# A helical minibinder against egg lysin

The target is a bacterial sequence annotated as egg lysin (sperm-lysin).

Target sequence: MKITWAITSTLSLLLLTGCSIKQEIKPVGMLESKEVCIIQNPAVLNNFLPVYQQALIEKGYKPILKQSPDNVNVCPITSTYTANWRWDMALYMAYANIKVYKNGVLSGEATYDSLSGSANMGKFINGEVKIKELVGQLYP

Starting binder, 82 residues: LKYIIKELIEIQKEKAKKHYRKMLKYAKKNGGDYENSKAAKKYGRKYYKIADIVNELMDILQDYIAKGDERRAIRRIIRALQ

A model of the two together, with the target as the first chain:
């Protein structure tokens, strides 16, 4: 239980950093409305929110912006998001998370994470393309 | 303060880009063999040191926008730029 624990923890970190980009989608189920209230997150830099809105519009939804802070109960369908950018000669979206709540209950979630895959050149995928892909997989 | 942090980020990016270009120059002089070029590796290390500063400043900016804690942001900037 001694040095083996420390080695195992280090190996797990190396596997995560050596692994490819992670993406997990838990699609939201059937939605009874096309109106999606998005709680704005002003700490998320760059063009995340406009791209998220446009991706929803392209799928036939109507995004409605709510000011932060607000409750996930604010609308029948409410969404929150966060994202982080990193820079390595080019700006790239290193992390993104989109949550969708139906009547205050978490019903869908998309996560993109390239933080542990920093050596993977795929991390430079256009953030706009990735956001649209996540929305496409998350929403029916 | 937000605009000051953004300007600092751009200044550091330009410094990092200069080192990156030198790294590529010396790697090219060594037939593309970055690993056996002492000069390329030297400028590569300089690049990554500055790139870390850029990313720290981006984190400080995002935290400052989220929380508005000016003193914390300034202290972190000073520490990052030492």
């Amino acid at each position: 239980m001694k040095i083996t624990w420390a080695i195992t923890s280090t190996l797990s970190l190396l596997l995560l950093t050596g692994c490819s980009i992670k993406q997990e989608i838990k699609p939201v189920g059937m939605l009874e409305s096309k109106e999606v209230c998005i709680i704005q997150n002003p700490a998320v830099l760059n063009n995340f929110l406009p791209v998220y809105q446009q991706a929803l519009i392209e799928k036939g939804y109507k995004p409605i912006l709510k000011q932060s802070p607000d409750n996930v109960n604010v609308c029948p369908i409410t969404s929150t998001y966060t994202a982080n950018w990193r820079w390595d000669m080019a700006l790239y979206m290193a992390y993104a998370n989109i949550k969708v709540y139906k009547n205050g209950v978490l019903s869908g979630e998309a996560t993109y994470d390239s933080l542990s895959g920093s050596a993977n050149m795929g991390k430079f995928i256009n953030g706009e393309v990735k956001i649209k892909e996540l929305v496409g997989q998350l929403y029916p | 303060l937000k605009y000051i942090i953004k300007e600092l980020i751009e200044i550091q990016k330009e410094k990092a880009k200069k080192h990156y270009r030198k790294m590529l120059k010396y790697a090219k002089k060594n037939g593309g063999d970055y690993e056996n070029s002492k000069a390329a590796k030297k400028y590569g290390r300089k690049y990554y040191k500055i790139a870390d500063i850029v990313n720290e400043l981006m984190d400080i900016l995002q935290d400052y926008i989220a929380k508005g804690d000016e003193r914390r942001a300034i202290r972190r900037i000073i520490r990052a730029l030492q």

The binder's first two helices surround target Trp87 and Met89. Its second helix continues past target Arg86 and Trp85 to the loop bearing Ala43 and Leu45. All structures and binding outcomes here are predictions, with no measurements behind them. Each variant is built on and compared with the reference, the best design so far. Substitutions are always in the binder.

## The Trp87 site and adjoining strand

The first variant has phenylalanine in place of Val54 and serine in place of Asn55. Both original residues pack against target Trp87, and Asn55 also contacts target Arg86 and hydrogen-bonds to the Trp87 backbone. Modeling suggests a large loss of affinity. No reliable pose emerges; phenylalanine may crowd the indole, or serine may fall short of the backbone.

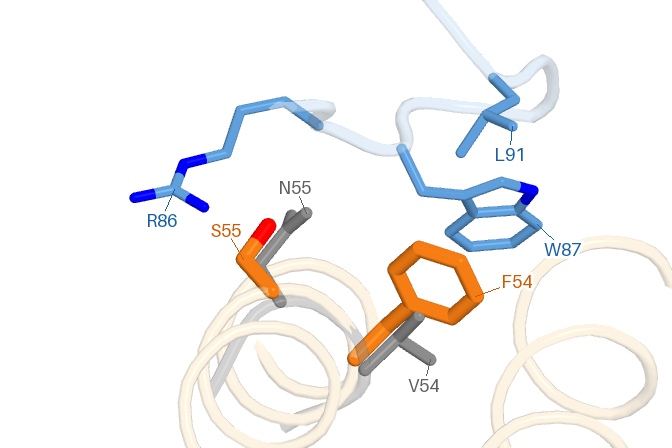
Phe54 and Ser55 overlaid on the reference pose near target Arg86, Trp87 and Leu91, with old side chains gray, new ones orange and target residues blue. In every panel, a dashed line is a polar contact in that particular model; the text follows the consensus of the predictions, so the two can differ.

Next come tyrosine in place of His19, lysine in place of Ala51 and glutamine in place of Met58. His19 has no persistent contact, Ala51 touches target Trp87, and Met58 lies against target Trp85, Arg86 and Leu91. The interface is plausibly as stable as before, and the reference stands. Tyr19 makes no steady contact, Lys51 reaches target Trp87 and Asp88, and Gln58 trades packing for a hydrogen bond to the Trp85 backbone. Gains and losses may cancel.

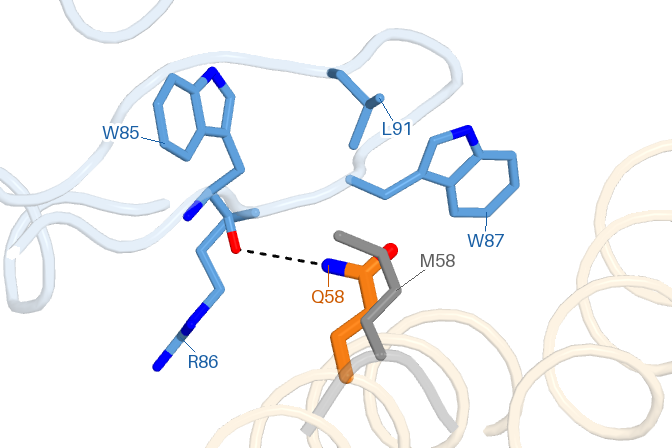
Glutamine in place of Met58, with target Trp85, Arg86, Trp87 and Leu91.

## The Ala43 loop

Methionine in place of Gln62 removes hydrogen bonds to target Asn84 and the backbones of Ala43 and Ala83. Predicted affinity is preserved, and the reference is unchanged. Met62 rests on target Val44 and binder Ala66 meets target Pro42 and Ala43, while binder Leu61 and Ile65 lose their loop contacts. New nonpolar packing may offset the losses.

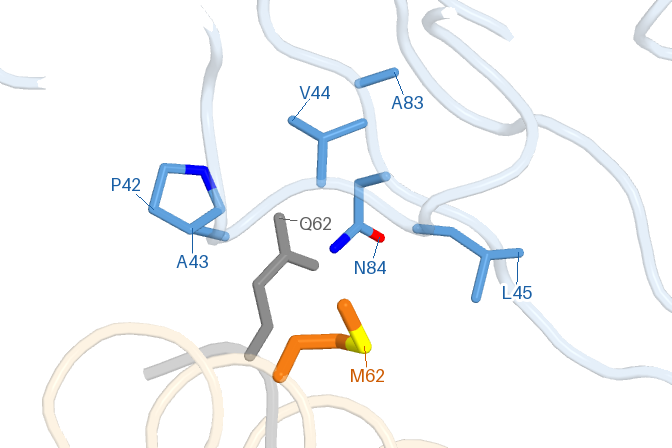
Methionine in place of Gln62, with target Pro42 to Leu45, Ala83 and Asn84.

## Around Asp88 and Trp87

Another variant has arginine in place of Tyr48, which grazes target Asp88, valine in place of Ala51, against target Trp87, and valine in place of Ala80, outside the interface. The computed effect is favorable for binding, and this variant becomes the reference. Arg48 forms a salt bridge with Asp88 and Val51 packs on Trp87, although binder Tyr47 loses contact with that ring. Charge pairing and fuller packing may both contribute.

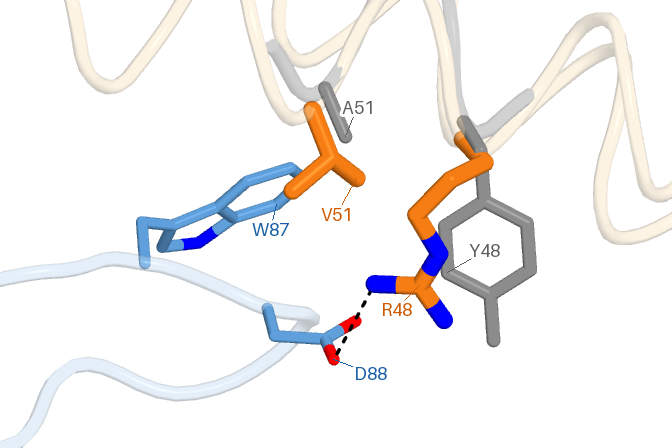
Arg48 and Val51 beside target Trp87 and Asp88, with the previous binder overlaid on the new pose.

Histidine in place of Asn55 alters the residue that contacts target Arg86 and bonds to the Trp87 backbone. Predicted affinity holds, and the substitution is not retained. His55 keeps both interactions and also packs on Trp87, as binder Lys17 and Tyr47 now do, while Met58 leaves target Leu91. Histidine apparently fills the same hydrogen-bonding role.

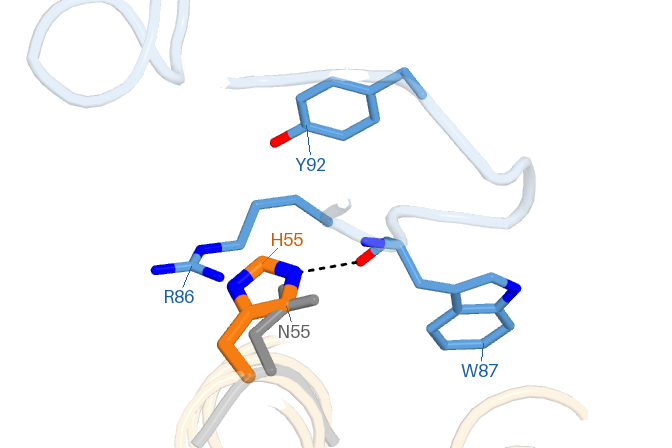
Histidine in place of Asn55, with target Arg86, Trp87 and Tyr92.

## Along the strand and neighboring loop

Aspartate in place of Asn55, the Trp87 backbone partner, is paired with tyrosine in place of Gln62, which links target Ala43, Ala83 and Asn84. The pair is expected to lower affinity sharply. Asp55 keeps the asparagine's contacts, but Tyr62 abandons Ala43 and Ala83, packing on Asn84 and bonding to the target Trp85 backbone. Losing the loop anchor, or partly burying a charge at 55, could be responsible.

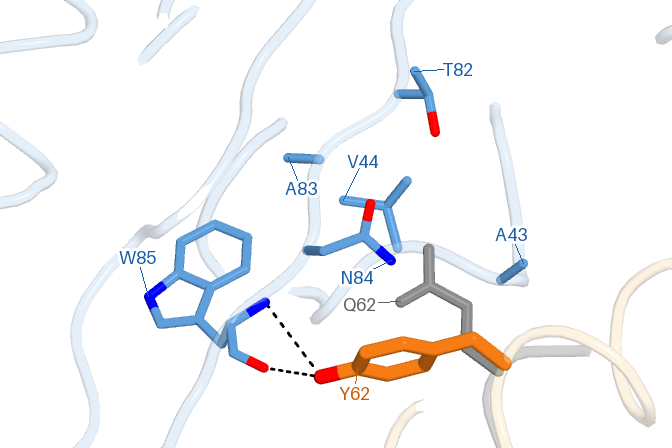
Tyrosine in place of Gln62, with target Ala43, Val44 and Thr82 to Trp85.

The next variant has tryptophan in place of Lys13, leucine in place of Gln62 and phenylalanine in place of Ala66. Lys13 lies along target Trp87, Gln62 bonds to the loop and strand, and Ala66 skims target Ala43. Modeling suggests much weaker binding. The binder finds no dependable placement. Because methionine is tolerated at 62, lost hydrogen bonds alone seem an insufficient explanation; the aromatic rings may be too bulky.

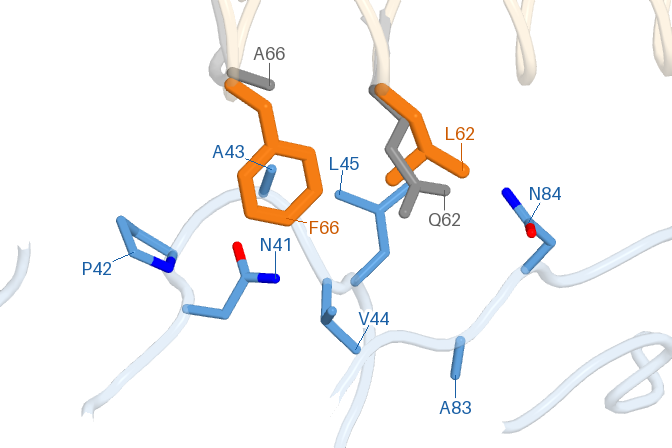
Leu62 and Phe66 overlaid on the reference pose, with target Asn41 to Leu45, Ala83 and Asn84.

Valine in place of Arg48, leucine in place of Asn55 and tyrosine in place of Ile65 alter contacts with target Asp88, the Arg86–Trp87 segment and Ala43, respectively. The interface is plausibly far less stable. No pose is well defined, perhaps because valine cannot form the salt bridge and leucine cannot supply the backbone hydrogen bond.

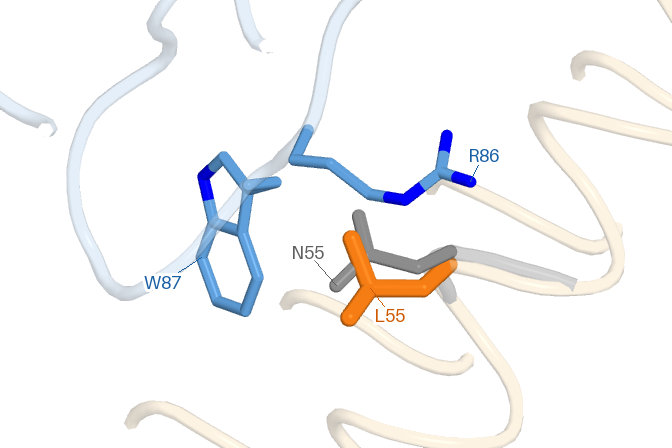
Leucine in place of Asn55, overlaid on the reference pose beside target Arg86 and Trp87.

## The first helix

Tyrosine in place of Lys2 and lysine in place of Arg21 change positions without lasting target contacts. Modeled affinity is preserved, and the reference stands. Neither new side chain engages the target, which probably explains the indifference.

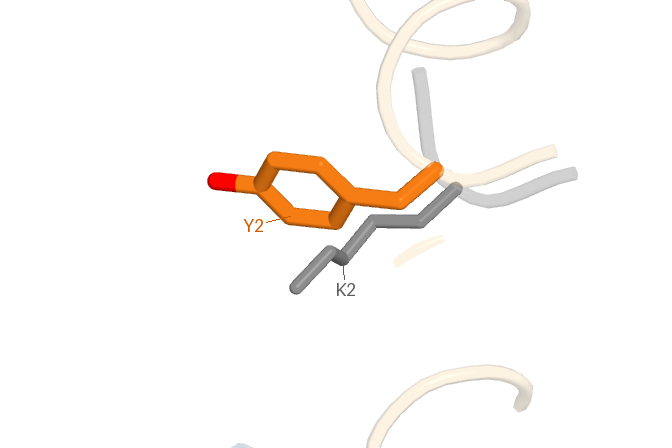
Tyrosine in place of Lys2, with no target residue near enough to draw.

## From Ala83 to Asp88

Histidine in place of Gln62 again changes the partner of target Ala43, Ala83 and Asn84. The predicted effect is favorable, making this the reference. His62 packs on Ala43 and hydrogen-bonds to target Thr82 and the Ala83 backbone. Binder Ile65 gains target Pro42 and Leu45, although Met58 loses target Leu91. The compact polar ring may seat the helix more closely against the loop.

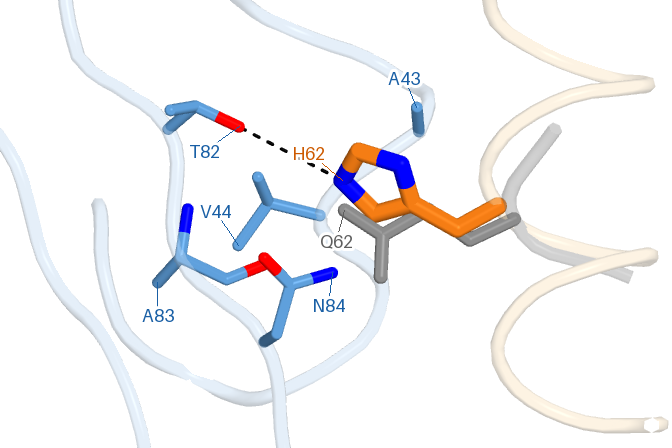
Histidine in place of Gln62, with target Ala43, Val44, Thr82, Ala83 and Asn84.

Glutamine in place of Met58, which packs against target Trp85 and Arg86, is now tested alone. Predicted affinity falls steeply. Gln58 again exchanges packing for a bond to the Trp85 backbone, apparently a poor trade here. Its earlier tolerance may reflect compensation by Lys51 or the different surrounding sequence.

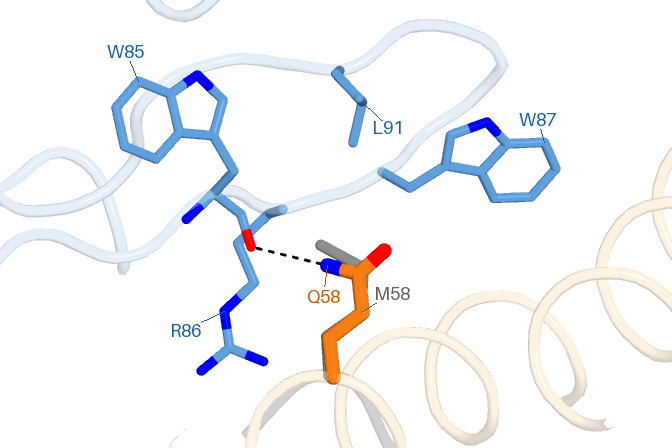
Glutamine in place of Met58, beside target Trp85, Arg86, Trp87 and Leu91.

Glutamine in place of Arg48, aspartate in place of Asn55 and glutamate in place of Asp59 follow. Arg48 pairs with target Asp88 while lying near the like-charged target Lys123, Asn55 bonds to the Trp87 backbone, and Asp59 forms a salt bridge with target Arg86. These substitutions are expected to lower affinity greatly. No convincing pose results. Removing a positive charge and adding a negative one near Asp88 may be costly.

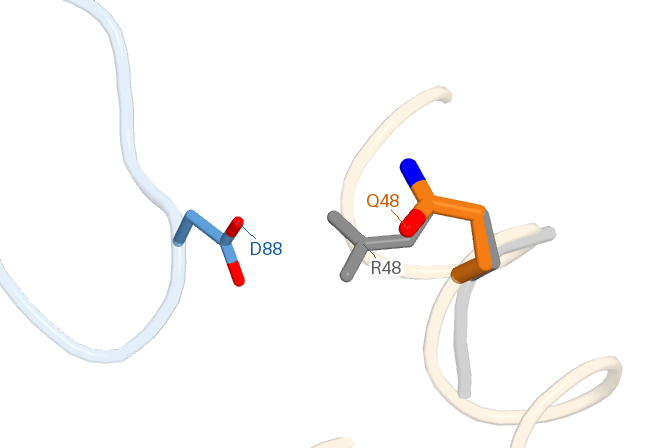
Glutamine in place of Arg48, overlaid on the reference pose beside target Asp88.

## The second helix across both patches

Histidine in place of Asn55, beside target Arg86 and Trp87, returns with leucine in place of Ala66, which only brushes target Ala43. Modeling suggests a gain in affinity, and both substitutions enter the reference. His55 preserves the asparagine's contacts, Leu66 packs on Ala43, and binder His62 gains a bond to that residue's backbone, while Leu61 loosens from target Leu45. Histidine alone was neutral earlier, which points to leucine, although the background has since changed.

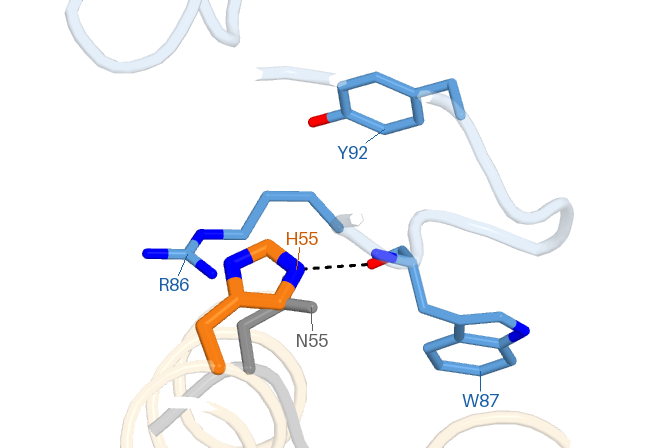
Histidine in place of Asn55, beside target Arg86, Trp87 and Tyr92.

Phenylalanine in place of Tyr47 accompanies isoleucine in place of Leu61. Tyr47 packs on target Trp87 and Met89 and hydrogen-bonds to Asp88 and the Met89 backbone; Leu61 makes glancing contact with target Leu45. The interface is plausibly less stable. Phe47 retains only the Met89 packing and Ile61 stays peripheral, so the missing hydroxyl is the likelier cause.

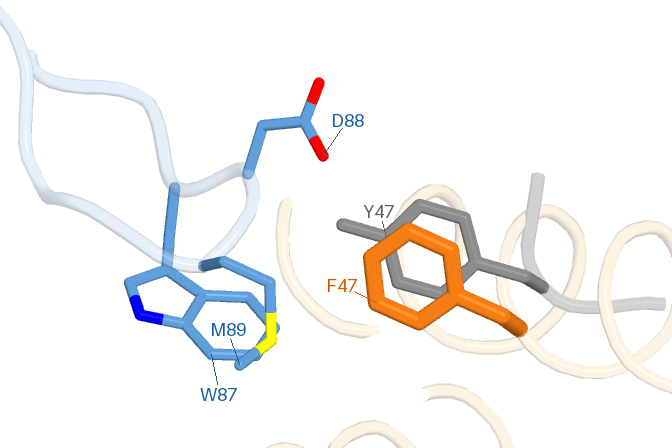
Phenylalanine in place of Tyr47, with target Trp87, Asp88 and Met89.

## The Met89 and Pro42 edges

Glutamine in place of Lys17, which lies across target Trp87 and Met89, comes with glycine in place of Ile65, which covers target Pro42, Ala43 and Leu45. Predicted affinity drops markedly. Gln17 keeps its packing, but Gly65 scarcely reaches the loop and binder His62 loses its Ala43 backbone bond, though Leu61 regains Leu45. Glycine probably leaves a gap and may weaken the helix.

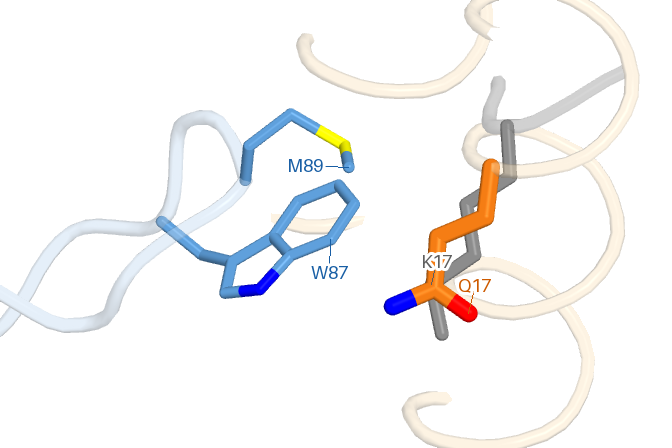
Glutamine in place of Lys17, with target Trp87 and Met89.

Arginine in place of Lys6 and arginine in place of Lys17 are combined with methionine in place of Arg48. The original residues respectively graze target Leu45, pack on target Trp87 and Met89, and pair with target Asp88. The computed effect is strongly unfavorable. Both new arginines keep the lysines' contacts, whereas Met48 has no steady partner, implicating the lost salt bridge.

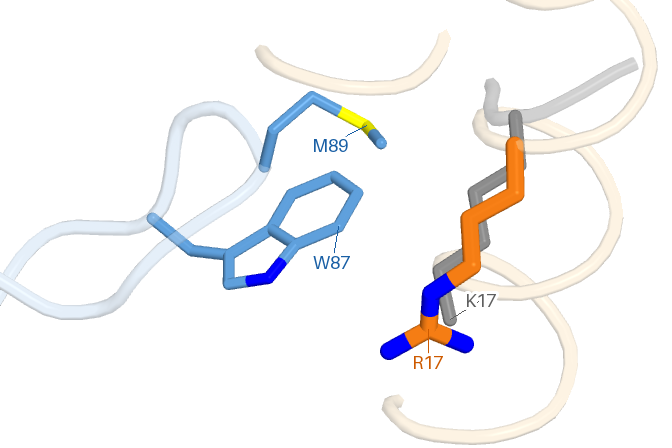
Arginine in place of Lys17, with target Trp87 and Met89.

## What the target favors

The best design carries Arg48, Val51, His55, His62, Leu66 and Val80. It is predicted to bind far better than the start, with a confidently modeled interface.

Final sequence: LKYIIKELIEIQKEKAKKHYRKMLKYAKKNGGDYENSKAAKKYGRKYRKIVDIVHELMDILHDYILKGDERRAIRRIIRVLQ

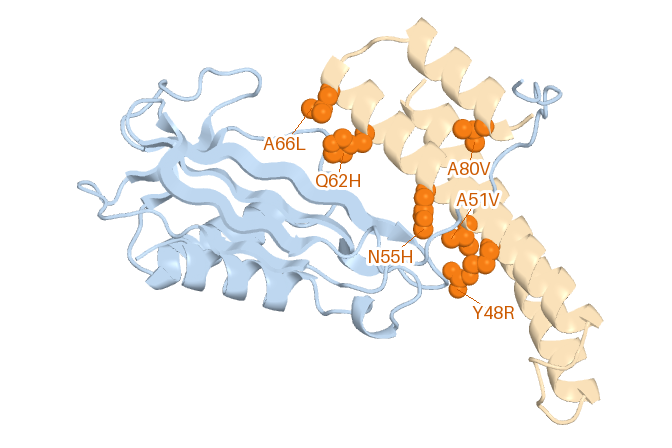
The final complex, with the target pale blue, the binder pale orange and side chains that differ from the start as orange spheres.

The predictions favor enclosing target Trp87 and Met89 with binder Lys13, Ala16, Lys17, Tyr20, Tyr47, Val51 and Val54. Polar partners border this packing: the Tyr47 hydroxyl and Arg48 for target Asp88, asparagine or histidine at 55 for the Trp87 backbone, and Asp59 for target Arg86. Methionine is preferred at 58, against the strand. At the target's Ala43 loop, the models favor histidine at 62 and aliphatic side chains at 65 and 66.

They disfavor glutamine at 58 once His62 is present. They also argue against removing Arg48 or the Tyr47 hydroxyl, and against aspartate, serine or leucine at 55, glycine at 65, and large aromatics at 13, 54, 62, 65 or 66. These further cautions are tentative, since each such substitution was accompanied by others.